User: How does a nanobody grip a mostly helical surface where hydrophobic side chains lie among serines and acids? That is the problem at this site on a bacterial DUF4180 domain-containing protein.

Target: MKIKVVKRNNIDVAVVSSDKVLIRDTQSALDFITTVQYETGCNNIALNKEAISDDFFILSSCIAGEILQKFINYRVRFAIYGDFSKYTSNSLKAFMHESNKGNNVYFQSTVSLAINKLSMYDC

Starting nanobody: QLQLVESGGGLVQAGGSLRLSCTASGSTIIMGWFRQGPGKEREFVASIDVDDGDTYYVDSVKGRFTISRDNAKNTLYLQMNSLKSEDTAVYYCAAITGFRGGRPDHWGKGTRVTVSS

Here is the predicted structure of the unmutated complex.
Amino acid sequence: MKIKVVKRNNIDVAVVSSDKVLIRDTQSALDFITTVQYETGCNNIALNKEAISDDFFILSSCIAGEILQKFINYRVRFAIYGDFSKYTSNSLKAFMHESNKGNNVYFQSTVSLAINKLSMYDC
Amino acid sequence: QLQLVESGGGLVQAGGSLRLSCTASGSTIIMGWFRQGPGKEREFVASIDVDDGDTYYVDSVKGRFTISRDNAKNTLYLQMNSLKSEDTAVYYCAAITGFRGGRPDHWGKGTRVTVSS
């Protein structure tokens, strides 16, 4: 797991990348959140989509909402970055689209877009 | 207001079969089954995406349970074959009706399944 802190618009963003799956359920999501918060002090976190279990992106698995609720409960704004064009499920596409309209969880095609999205919002 | 009404629970011997039904009173995006065994937390069993029919199963029931849906009747089915004692639980129908939160937002009252040896 590699972590880099990027400051943009006076907001610190923890940019995380991993070749291994870090988040597969609510417990691993909590472990990820607390590790990044402890190491960086950031409450704006970007993570590559490959670090998240494939089951997260199967909306019918019913785990995405439980995982994302942990980020909300810990007051962490979260952006997942990567190529989402391979997903064909209309339900998943609509879920990501609606999530991007909010202020808490974003799905962005590049790390630069993820950083921009997280750094355009303050409390 | 969406209502989910389960039926089809009962007592069955190990190795037997049972079919659960759940009728929804309105539109849904994902429908599924969860179960809660004695002294256990509620766990996911199976689900179906109403739009494209994509199904998902927990590993412990894969190959034994089949989820399906009759769109005309707005009814969800769970065909349970090769039942085991560990399948004993209250089975809950669940639905995702909106994209807020990405998790079940409606639940039925449950139907009891008891598998005897």
């Amino acid at each position: 797991m590699k972590i880099k802190v990027v400051k943009r618009n006076n907001i610190d963003v923890a940019v995380v990348s991993s070749d291994k799956v870090l988040i597969r359920d609510t417990q691993s999501a909590l472990d990820f959140i607390t590790t990044v918060q402890y190491e960086t002090g950031c409450n704006n976190i970007a993570l590559n989509k490959e670090a998240i279990s494939d089951d997260f992106f199967i909306l019918s698995s019913c785990i995405a909402g439980e995982i994302l609720q942990k980020f909300i409960n810990y007051r962490v704004r979260f952006a997942i970055y990567g190529d989402f064009s391979k997903y064909t499920s209309n339900s998943l596409k609509a879920f990501m689209h609606e999530s991007n309209k909010g202020n808490n969880v974003y799905f962005q095609s590049t790390v630069s877009l993820a950083i921009n999205k997280l750094s355009m919002y303050d409390c | 207001q969406l209502q989910l009404v389960e039926s089809g629970g009962g007592l069955v011997q190990a190795g037997g079969s049972l079919r659960l039904s759940c009728t929804a009173s309105g539109s849904t995006i994902i429908m599924g089954w969860f179960r809660q065994g004695p002294g256990k937390e509620r766990e996911f069993v199976a689900s179906i995406d109403v739009d494209d029919g994509d199904t998902y199963y927990v590993d412990s029931v894969k190959g034994r349970f089949t989820i399906s849906r009759d769109n005309a009747k707005n009814t969800l089915y769970l065909q349970m074959n090769s039942l085991k004692s560990e399948d004993t639980a209250v089975y809950y129908c669940a639905a995702i009706t909106g994209f807020r939160g990405g998790r079940p937002d409606h639940w039925g009252k449950g139907t009891r399944v008891t598998v005897s040896s």

Advisor: It has to cover nonpolar surface while giving partners to the polar groups it shields from water. Every structure and outcome here is a computed prediction, not a laboratory measurement. Numbering runs sequentially along each chain, without an antibody scheme.

User: R103H in the binder: good idea or bad idea for binding?

Advisor: Bad idea; predicted binding drops. Arg103, in the binder's CDR3 loop, lies against target Gly65 and Gln69 and forms a salt bridge with Glu66. Histidine, shorter and mostly neutral, probably cannot keep that bridge, and the candidate has no reliable placement.

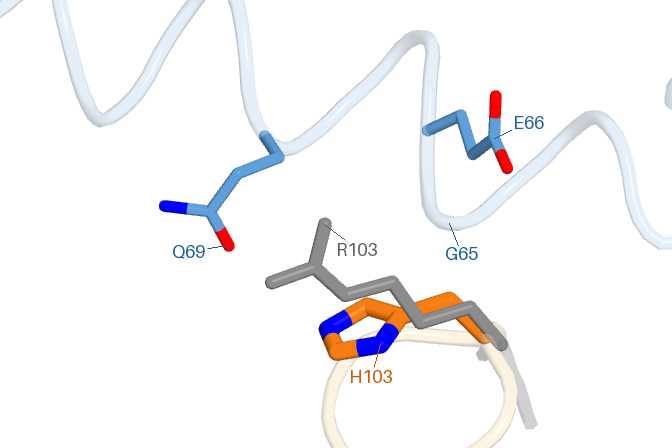
R103H beside target Gly65, Glu66 and Gln69, with the old side chain gray, the new one orange and target residues blue. The close-ups each come from a single predicted structure, whose polar contacts are dashed; the description keeps to bonds found in a majority of the models.

User: What is the expected outcome of I30Y with F99T?

Advisor: Probably much weaker binding. Binder Ile30 touches target Ser60, while binder Phe99 covers target Leu59, Ser91, Ala94, Phe95 and Glu98. The pose becomes uncertain. Tyrosine may crowd its spot and threonine may leave the patch exposed, but their effects cannot be separated.

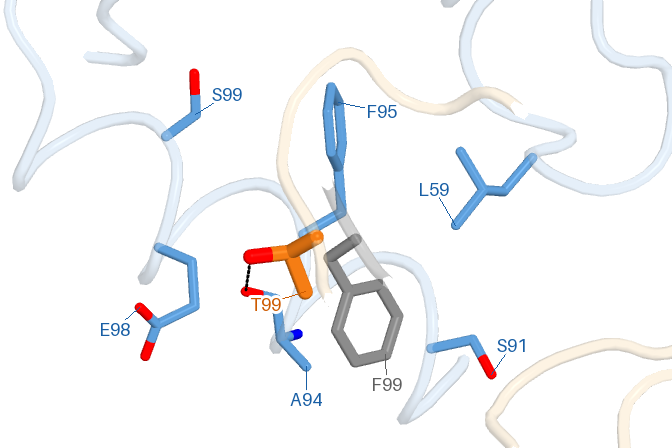
F99T with target Leu59, Ser91, Ala94, Phe95 and Glu98.

User: Is Y56S likely to strengthen binding?

Advisor: No, it probably weakens it. Tyr56, at the edge of the binder's CDR2, hydrogen-bonds to target Asp55 and rests against it, Ile58, Ser60 and Ser61. Serine keeps a hydroxyl but presumably lacks the reach and surface, and no dependable pose emerges.

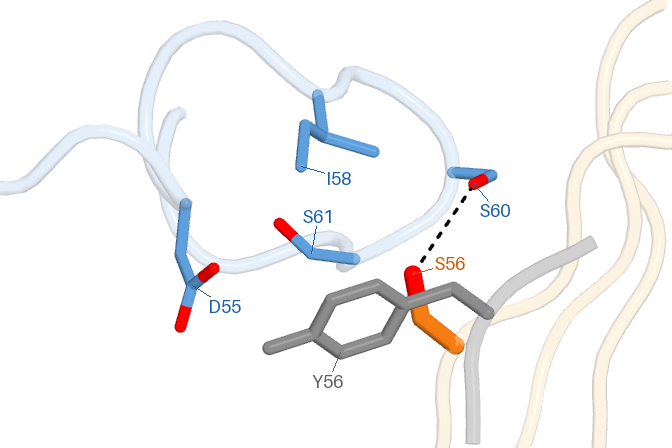
Y56S with target Asp55, Ile58, Ser60 and Ser61.

User: If the best design so far acquires P104E, which way does binding move?

Advisor: Sharply downward, most likely. Binder Pro104 has no consistent target contact, so contacts do not explain why the pose becomes doubtful. Its ring may brace CDR3.

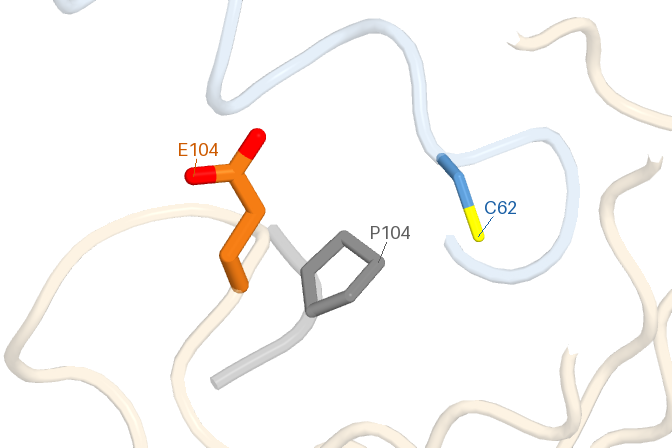
P104E overlaid on the earlier design's pose, near target Cys62.

User: Answer with up, down or flat: how does D49K affect binding?

Advisor: Far down, in the prediction. Asp49 in the binder's CDR2 hydrogen-bonds to target Ser91. Lysine is longer, oppositely charged and unable to accept that bond, which may be why the docking is unresolved.

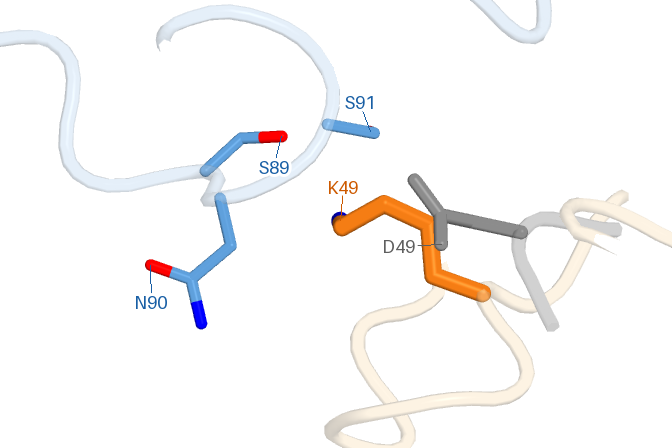
D49K with target Ser89, Asn90 and Ser91.

User: Up, down or flat after D51E with D52Y?

Advisor: Down, by a large predicted margin. Binder Asp51 hydrogen-bonds to target Asn90, and binder Asp52 grazes target Ser89. The candidate cannot be placed with confidence; the added bulk of either replacement could be responsible.

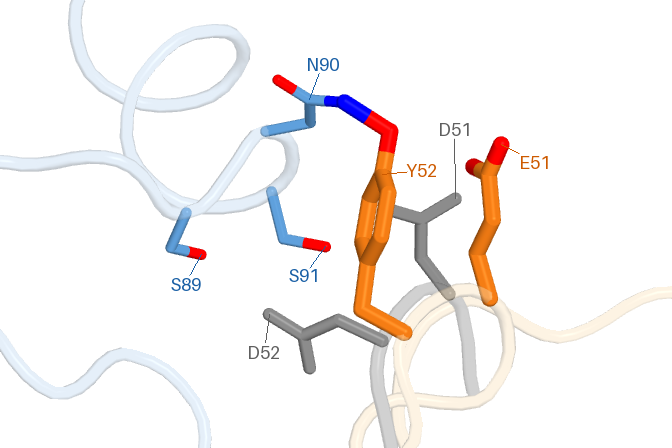
D51E and D52Y with target Ser89, Asn90 and Ser91.

User: Is R103Q a good idea or a bad one?

Advisor: Bad; modelled binding falls steeply. Glutamine can hydrogen-bond but cannot replace arginine's salt bridge to target Glu66, a plausible reason that no clear pose remains.

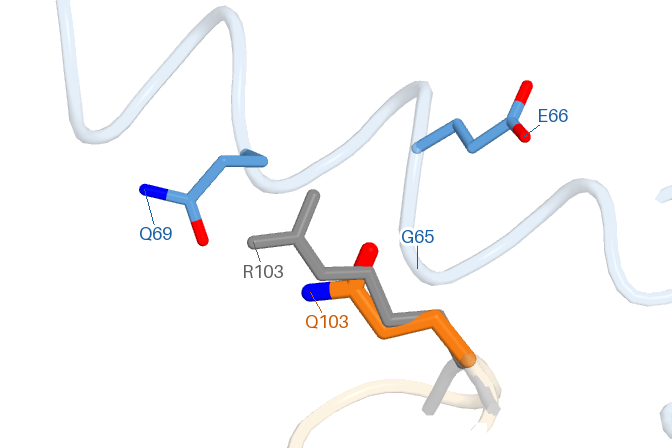
R103Q with target Gly65, Glu66 and Gln69.

User: What should I expect from S47N?

Advisor: Probably greatly diminished binding. Binder Ser47, at the base of CDR2, sits against target Ser60 and hydrogen-bonds to its backbone. Asparagine leaves the placement uncertain, perhaps because so close an approach has little room for an amide.

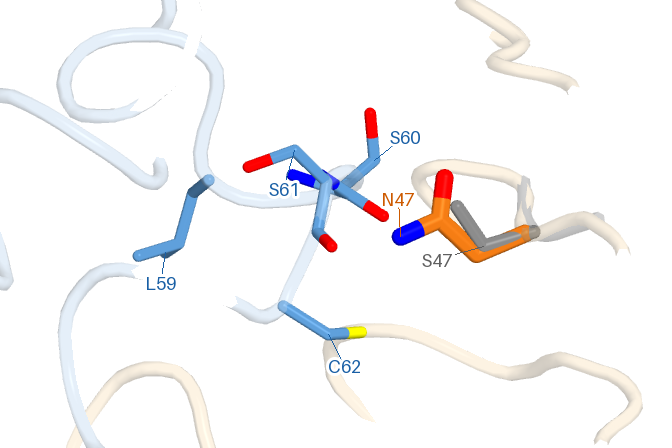
S47N overlaid on the earlier design's pose, with target Leu59, Ser60, Ser61 and Cys62.

User: Is T55P likely to strengthen binding?

Advisor: Yes, likely, and it joins the best design so far. Neither threonine nor proline at this CDR2 position consistently touches the target, so contacts do not explain the gain. Proline may stiffen the backbone beside binder Tyr56.

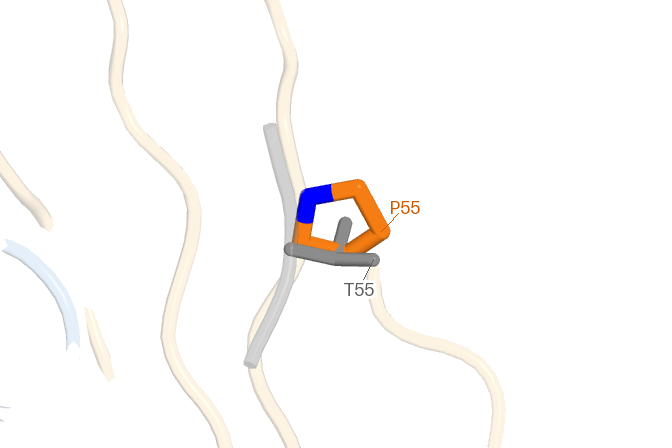
T55P, with no target residue close enough to draw.

User: If that design acquires D49N, where does binding go?

Advisor: Downward, most likely. Asparagine keeps the hydrogen bond to target Ser91, but binder Asp51 loses its bond to target Asn90. Even this similarly shaped, neutral side chain seems to disturb the local polar network.

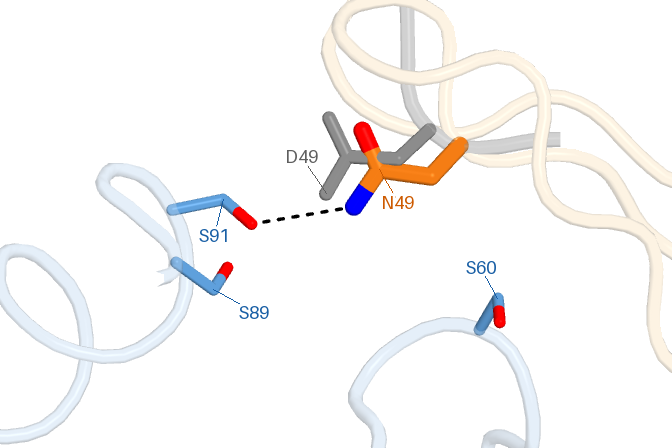
D49N with target Ser60, Ser89 and Ser91.

User: Up, down or flat: how does D49F with F99Y affect binding?

Advisor: Down, with a large computed loss and no trustworthy pose. Phenylalanine at binder position 49 cannot hydrogen-bond to target Ser91, and tyrosine adds a hydroxyl to the ring that meets target Ala94 and Phe95. Either could contribute.

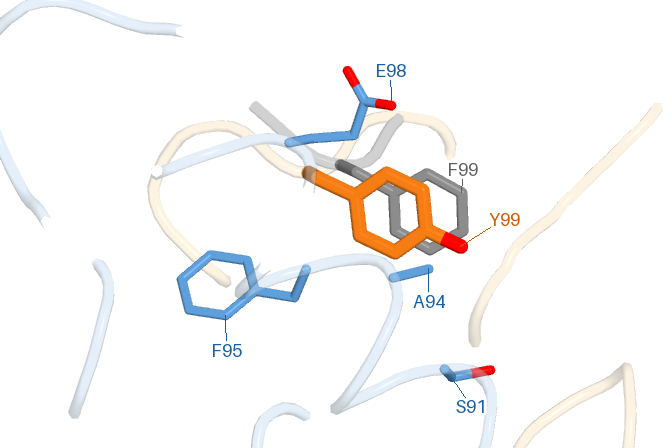
F99Y with target Ser91, Ala94, Phe95 and Glu98.

User: And after S47T with G101V: up, down or flat?

Advisor: Down, as modelled. Binder Thr47 keeps the bond to target Ser60's backbone but loses the snug fit against that residue. Binder Val101, like glycine, only brushes target Gly65 and Phe95. Binder Arg100 gains contact with target Glu98, while binder Phe99 loses target Phe95. Neither replacement can be blamed alone.

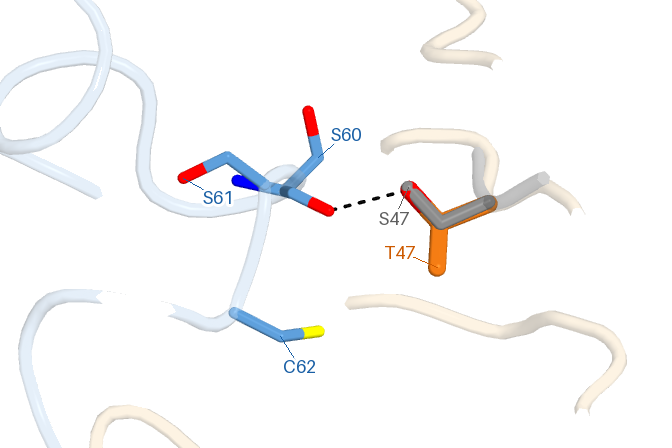
S47T with target Ser60, Ser61 and Cys62.

User: G102L: good idea or bad idea?

Advisor: Good idea; predicted affinity rises, and it is kept alongside T55P. Gly102 in the binder's CDR3 makes a backbone-to-backbone hydrogen bond with target Gly65. Leucine instead nestles against target Leu59 and Phe95, and binder Asp54 gains a backbone hydrogen bond with target Ser60. Burying hydrophobic surface probably outweighs the lost bond.

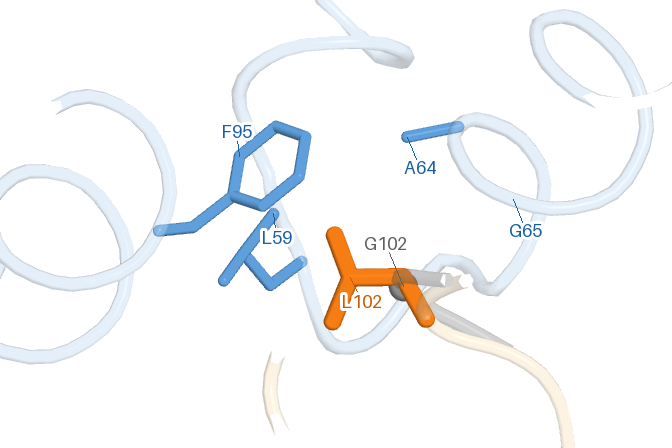
G102L with target Leu59, Ala64, Gly65 and Phe95.

User: What is the expected outcome of R103H on this new background?

Advisor: Probably much diminished binding. Here arginine touches target Gly65 and Gln69, hydrogen-bonds to Gln69 and pairs with Glu66; histidine holds none of these. Binder Phe44 also loses target Cys62, and a new hydrogen bond from binder Asp52 to target Ser89 apparently cannot compensate.

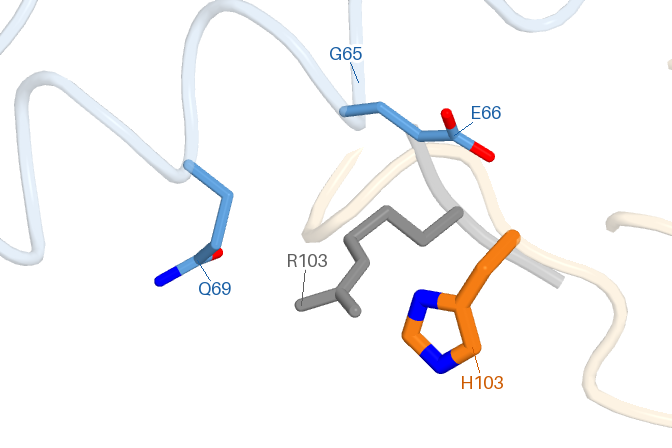
R103H with target Gly65, Glu66 and Gln69.

User: Is Y56D likely to strengthen binding?

Advisor: No, it probably weakens it greatly. Tyrosine bonds to target Asp55 and lies along Ser60 and Ser61, whereas aspartate gives no settled pose. It lacks the ring, as serine does, and may also repel Asp55.

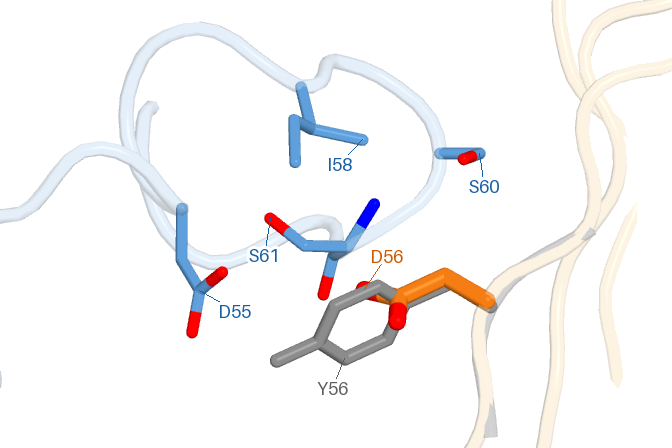
Y56D with target Asp55, Ile58, Ser60 and Ser61.

User: Suppose the best design so far acquires R103K. Which way does binding move?

Advisor: Steeply downward, most likely. Lysine keeps the charge yet makes no lasting contact with target Gly65, Glu66 or Gln69. Again binder Phe44 loses target Cys62 while binder Asp52 bonds to target Ser89. Together with histidine and glutamine, this suggests that arginine's reach and flat, hydrogen-bonding guanidinium matter beyond charge.

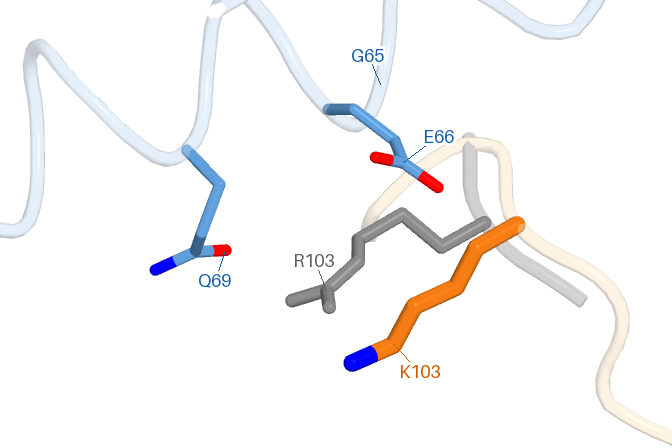
R103K with target Gly65, Glu66 and Gln69.

User: Answer with up, down or flat: what does D54S with G98S do?

Advisor: Up, in the prediction, and both are kept. Binder position 54 trades its backbone hydrogen bond with target Ser60 for a glancing touch, and binder position 98 has no regular target contact before or after. Binder Arg100, however, gains a salt bridge with target Glu98. A shift in CDR3 might explain this, but neither replacement can take sole credit.

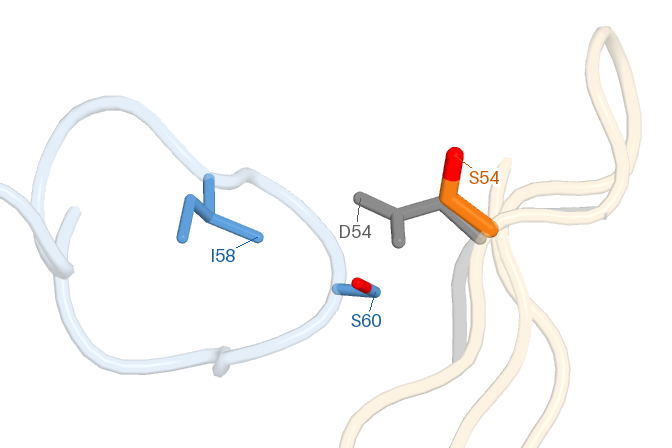
D54S with target Ile58 and Ser60.

User: Which design is best overall?

Advisor: The one carrying D54S, T55P, G98S and G102L. It is predicted to bind far better than the start, with a confidently modelled interface.

Its sequence: QLQLVESGGGLVQAGGSLRLSCTASGSTIIMGWFRQGPGKEREFVASIDVDDGSPYYVDSVKGRFTISRDNAKNTLYLQMNSLKSEDTAVYYCAAITSFRGLRPDHWGKGTRVTVSS

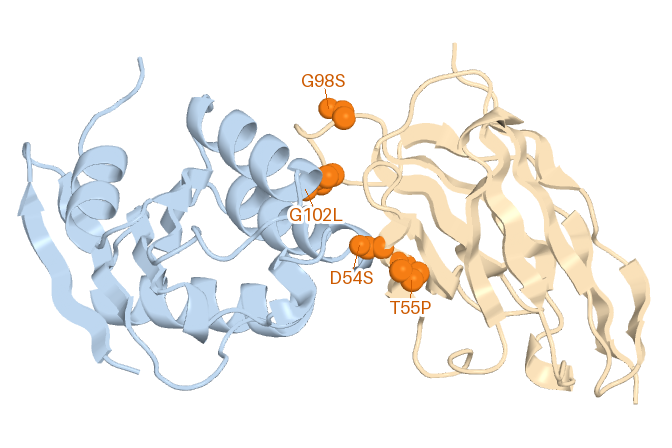
The whole final complex, target pale blue and binder pale orange, with side chains that differ from the start as orange spheres.

User: What does this target want from a binder?

Advisor: The predictions favor hydrophobic cover for target Leu59 and Phe95, supplied between them by binder Ile30, Phe99 and Leu102, with binder Phe44 against target Cys62. They also favor a partner for each surrounding acid: binder Arg103 for target Glu66, Arg100 for Glu98, and the aromatic Tyr56 for Asp55. Short polar side chains complete the interface, with binder Ser47, Asp49 and Asp51 bonding to the target's Ser60 backbone, Ser91 and Asn90 respectively. Prolines at binder positions 55 and 104 are preferred too, possibly for loop shape.

In the binder, the predictions disfavor histidine, glutamine or even lysine at 103, small polar residues at 56, lysine or asparagine at 49, asparagine at 47 and glutamate at 104. Replacing Ile30, Asp51, Asp52, Phe99 or Gly101 also looks risky, though that evidence comes only from paired replacements.